The target is an N-acetyltransferase from Bowmanella.

Target sequence: MSIILRAAKPQDAALLSSLALRAKAHWAYSADFMASVEAELTVSSAQLANSDWLCQVAICRGDIVGYALLDTKNPVRWILDAMFVEPKMMGHGVGRRLMAWVKTSMQQKQCLELLIASDPNAESFYLRMGAERIGETPSDSIAGRVLPLLRIKEAADAVE

Starting minibinder sequence: SEMEALLREIFEAFDLTEEQREKVREAMREIEREYLRYSDEGEASLWERLKSRILLARLLRYVFREAFRDEGGGEEEIERKSREFLDRLQ

Every structure and binding effect below came from a prediction model, so each is a plausible guess and none was measured.

The first trial applied R37L+I54V+R65M to the starting design, which served as the working design. Binder R37 had no consistent partner, I54 lay against target K109 and Q110, and R65 formed a salt bridge with target D52. The variant was inferior by the score, and the model could not place it reliably. Losing the charge pair or trimming the side chain at 54 could have been responsible, but the effects could not be separated.

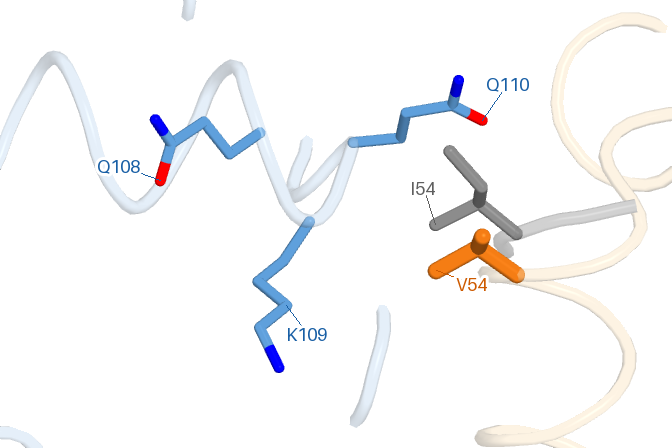
I54V beside target Q108, K109 and Q110, with the old side chain gray, the new one orange and target residues blue. Here and below, any dashes link polar atoms that lie close in one sampled model; the discussion ignores those that don't recur across predictions.

Trial 2 made the single substitution R65K, replacing the arginine paired with target D52. Predicted binding was essentially unchanged. Lysine formed the same salt bridge, suggesting that either long, positive side chain could serve. The working design kept R65.

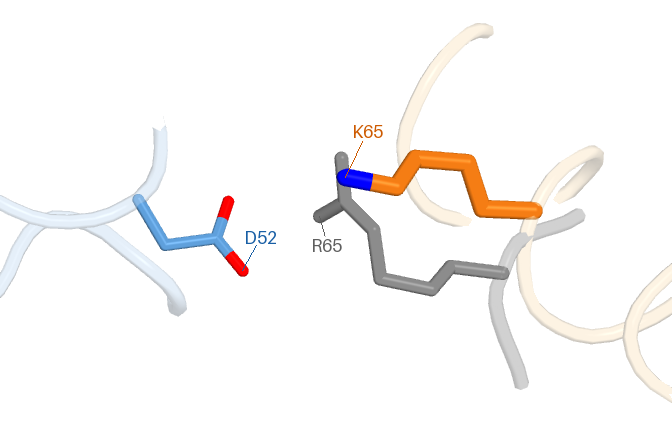
R65K with target D52.

Trial 3 introduced L55F+R65F. Binder L55 nestled against target P75, V76 and Q110, while R65 supplied the bridge to D52. The pair was predicted to diminish binding and was dropped. No dependable binding arrangement emerged. A rigid ring may have crowded the space at 55, and phenylalanine at 65 could not pair with a carboxylate.

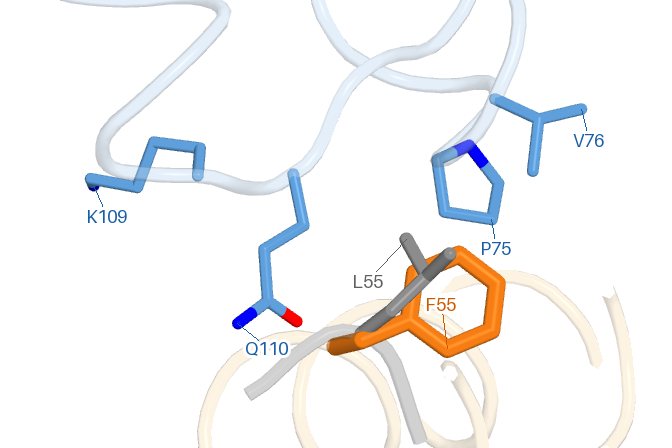
L55F among target P75, V76, K109 and Q110.

In trial 4, I31V+E34D shortened two side chains on the binder's second helix. I31 had touched target P75, and E34 had held target R77 through a salt bridge and a backbone hydrogen bond. The result was far superior by the score and became the working design. V31 now met target V76, while D34 kept the bridge to R77 and hydrogen-bonded to target N74. Elsewhere, binder S39 gained a hydrogen bond to target E113. The shorter pair perhaps let the helix settle more snugly against this target loop, though neither substitution was tried alone.

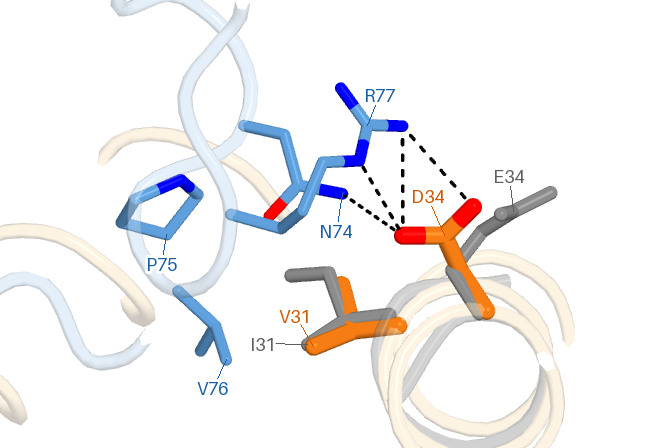
I31V+E34D with target N74, P75, V76 and R77.

Trial 5 tested L59E, at a leucine in the fourth helix that rested on target P75. The model predicted that binding would diminish sharply, so L59 stayed. The variant's position on the target was uncertain. Proline offers a nonpolar ring, and a carboxylate pressed against it would probably lose water without gaining a partner.

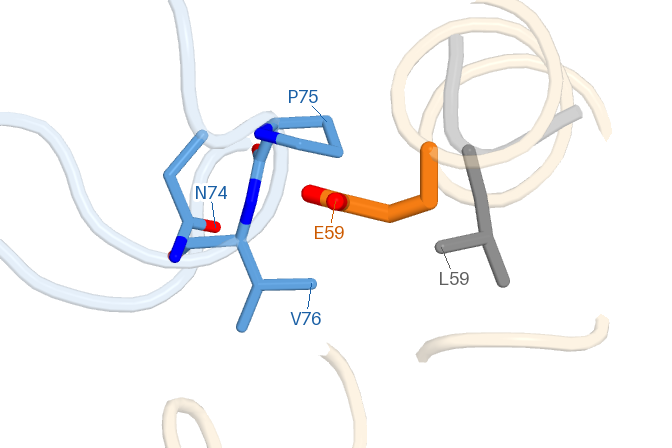
L59E, overlaid on the working design's pose, near target N74, P75 and V76.

Trial 6 combined Y35F+S39D. Binder Y35 leaned on target L112, and S39 made the hydrogen bond to target E113. By the score this variant was far inferior, and it was set aside. It had no reliable pose to inspect, but aspartate would have put a negative charge beside E113, making repulsion a reasonable suspect. Removing the tyrosine hydroxyl may also have mattered.

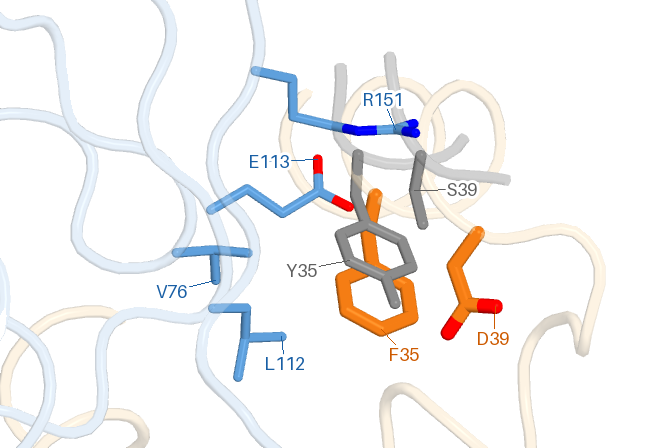
Y35F+S39D, overlaid on the working design's pose, with target V76, L112, E113 and R151.

Trial 7 made S52N, at a binder loop serine that hydrogen-bonded to target Q110. This was predicted to boost binding, and N52 joined the working design. Asparagine preserved the hydrogen bond and also lay against Q110. Its somewhat larger side chain probably added contact while remaining a good polar match for glutamine.

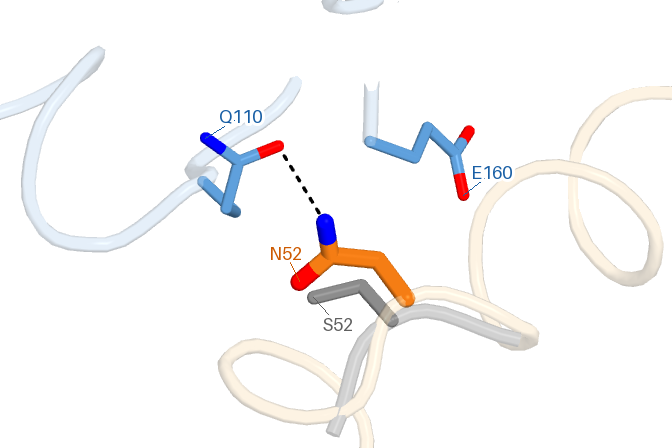
S52N with target Q110 and E160.

Trial 8 tried D34N+N52H. Binder D34 engaged target N74 and R77, and N52 engaged target Q110. A steep fall in predicted binding followed, and both substitutions were discarded. The model found no convincing placement. Asparagine has nearly the shape of aspartate but lacks its charge, so it would have forfeited the salt bridge to R77. The histidine ring might also have fitted poorly against Q110.

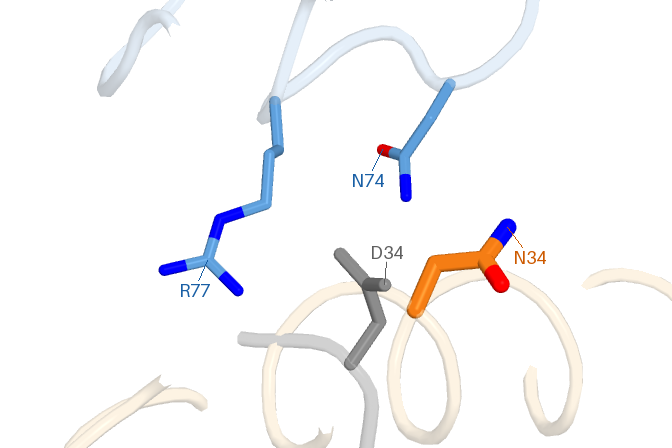
D34N with target N74 and R77.

Trial 9 brought together R49E+K51A+E75R. Binder R49 touched target L112 and A156 and hydrogen-bonded to the backbone of target E154, whereas binder K51 and E75 had no lasting target contacts. The combination proved far inferior by the score and was not kept. Its docking was unresolved. Glutamate could not have replaced arginine as a hydrogen-bond donor and might have been repelled by E154, although the other substitutions could have disturbed the binder itself.

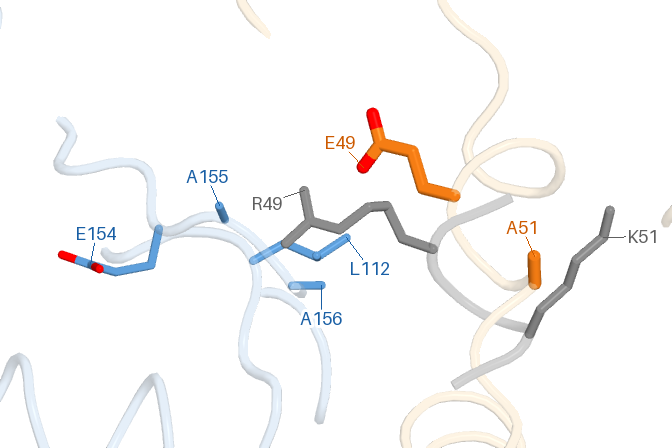
R49E+K51A with target L112, E154, A155 and A156.

Trial 10 made L46F in the third helix, where the leucine touched target V76. It was predicted to diminish binding greatly, and leucine was retained. F46 still reached V76, and binder V31 gained contact with target P75, but the bond from binder S39 to target E113 disappeared. The ring may have nudged the binder out of its preferred seating, showing how a substitution can keep its own contact yet cost one elsewhere.

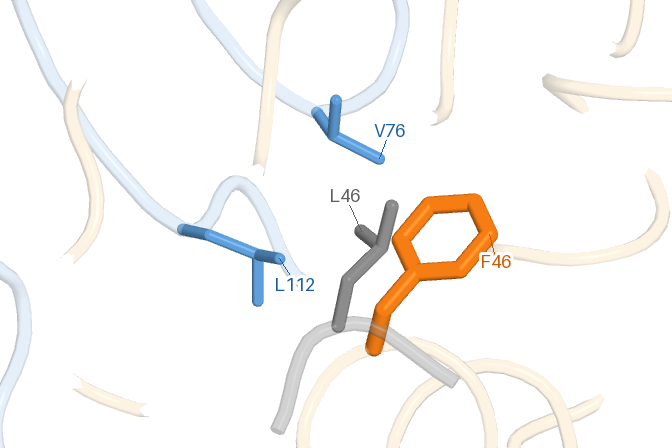
L46F with target V76 and L112.

Trial 11 paired L46M+K51R, changing the same leucine beside target V76 and a lysine with no regular partner. This variant was far inferior by the score, leaving the working design as it was. M46 touched target L112 instead of V76, R51 stayed unengaged, and binder Y62 picked up target K73. Together with the phenylalanine result, this suggested that position 46 needed leucine's shape as well as its hydrophobicity, though a cost from K51R could not be excluded.

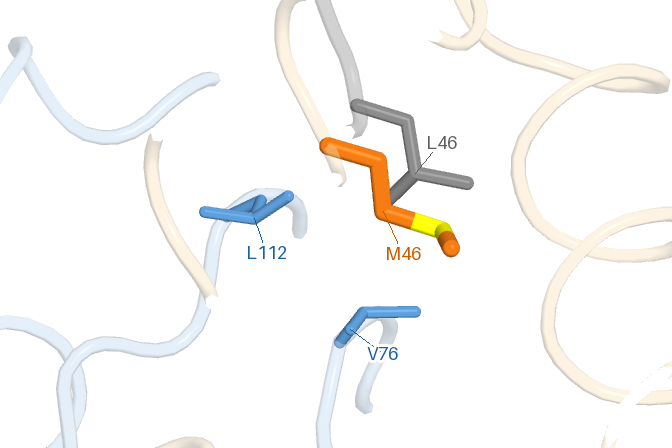
L46M with target V76 and L112.

Trial 12 introduced E19L+M28I+R58N. Binder E19 and M28 made no persistent target contacts, while R58 hydrogen-bonded to the backbone of target T72 and lay against target K109. The trio was superior by the score, and all three were carried forward. N58 hydrogen-bonded to the backbone of K109, binder Y62 gained contact with target K73, and L19 and I28 remained unengaged. A neutral amide may have suited the lysine's neighborhood better than another positive charge, but the other two substitutions could have helped through the binder's fold.

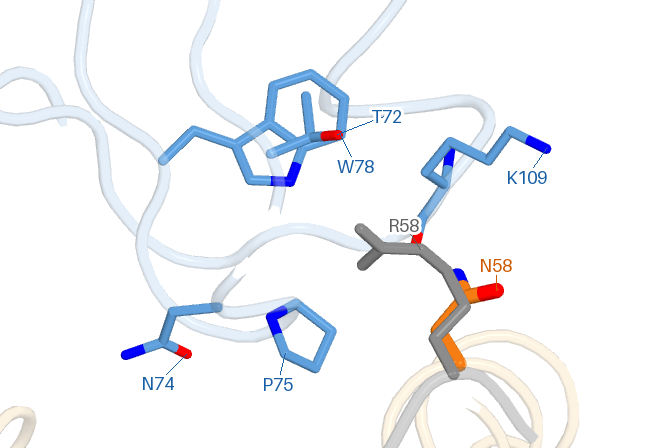
R58N with target T72, N74, P75, W78 and K109.

Trial 13 applied L46F+L59F to the binder leucines touching target V76 and P75, respectively. Predicted binding diminished heavily, and both leucines stayed. Each ring kept its predecessor's partner, yet binder Y35 lost target V76, D40 lost its close contact with target R151, and Y62 lost target K73. Extra bulk probably shifted the interface. Because L46F had already fared badly alone, little could be concluded about L59F.

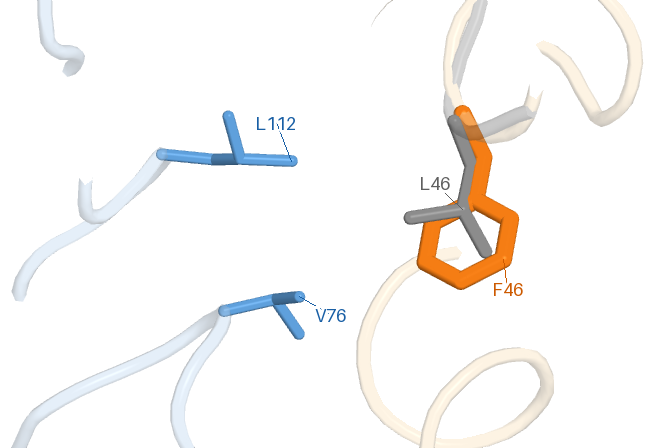
L46F with target V76 and L112.

Trial 14 made E41D, at a binder loop glutamate that formed a salt bridge with target K153. The variant was far inferior by the score and was rejected. D41 held no stable contact, and binder E43 took over K153. Binder Y38 gained target R77, but the contacts of binder S39, D40 and L46 with target E113, R151 and V76, respectively, were lost. Aspartate was probably too short to reach the lysine, prompting a rearrangement. The same shortening had been part of a predicted gain at position 34, so the suitable length seemed to depend on the site.

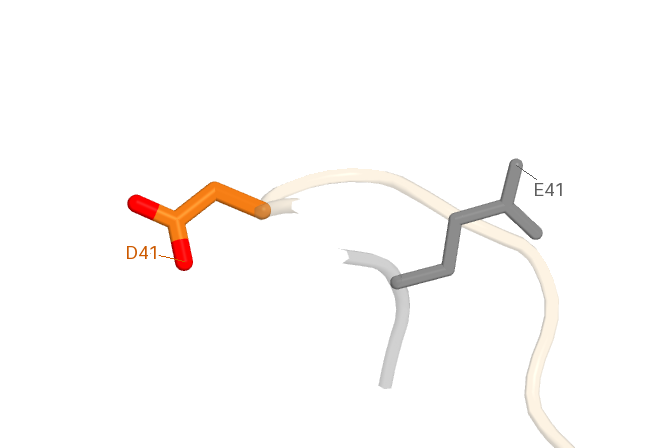
E41D, with the previous binder overlaid on the new pose and no target residue near enough to draw.

Trial 15 combined Y35G+L46M+R65Y. Binder Y35 covered target V76 and L112, L46 also touched V76, and R65 paired with target D52. The set was predicted to diminish binding severely and was not adopted. The model could not settle on a placement. Glycine removed a broad contact surface and may have loosened the helix, methionine changed the shape at 46, and tyrosine gave up the salt bridge, so any of them could have contributed.

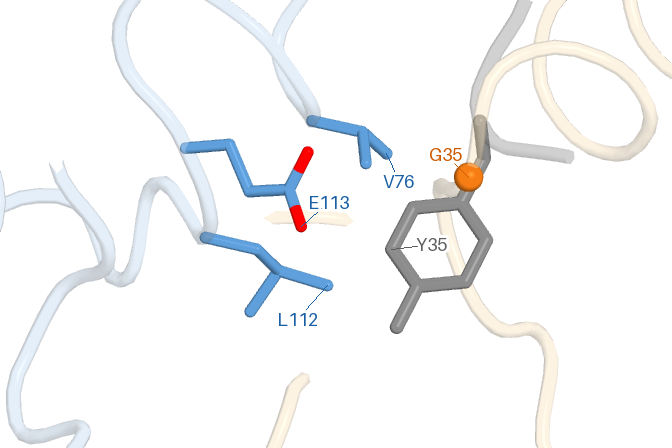
Y35G, overlaid on the working design's pose, with target V76, L112 and E113.

The best design overall was the one from trial 12, carrying E19L+M28I+I31V+E34D+S52N+R58N. It was far superior to the start by the score, and its interface was predicted with confidence.

Final sequence: SEMEALLREIFEAFDLTELQREKVREAIREVERDYLRYSDEGEASLWERLKNRILLANLLRYVFREAFRDEGGGEEEIERKSREFLDRLQ

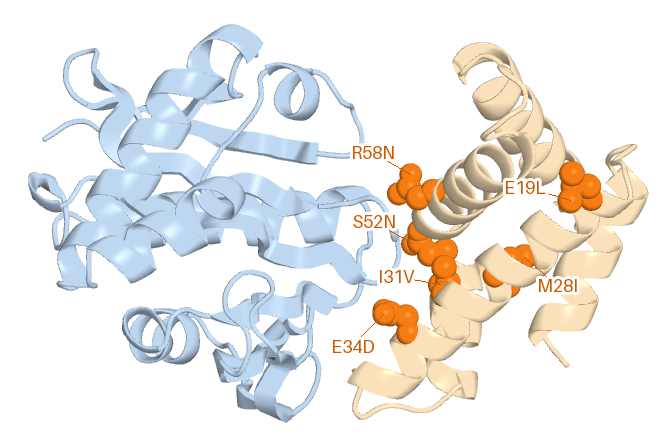
The whole final complex, with the target pale blue, the binder pale orange and side chains differing from the start as orange spheres.

The predictions favored a closely fitted nonpolar center over target P75, V76 and L112, supplied by binder V31, Y35, L46, L55, L59 and Y62, with R49 also against L112. Leucine was the preferred side chain among those tried at 46, 55 and 59. Binder I54 lay against target K109 and Q110, and Y38 covered target L115, I134 and L149, although Y38 was never varied.

Around that center, the predictions favored charges of suitable reach: binder aspartate 34 for target R77, glutamate 41 for target K153, and arginine or lysine 65 for target D52. Binder D40, also untested, paired with target R151 and K153. Small neutral polar residues completed the interface, with binder S39 bonding to target E113, N52 to Q110, and N58 to the backbone of K109.

The clearest things to avoid, as predicted from single substitutions, were phenylalanine at binder position 46, a negative charge at 59 and a shortened acid at 41. Combined substitutions argued more tentatively against removing the charge at 34 or 65, placing acids at 39 or 49, enlarging 55 or stripping the side chain from 35.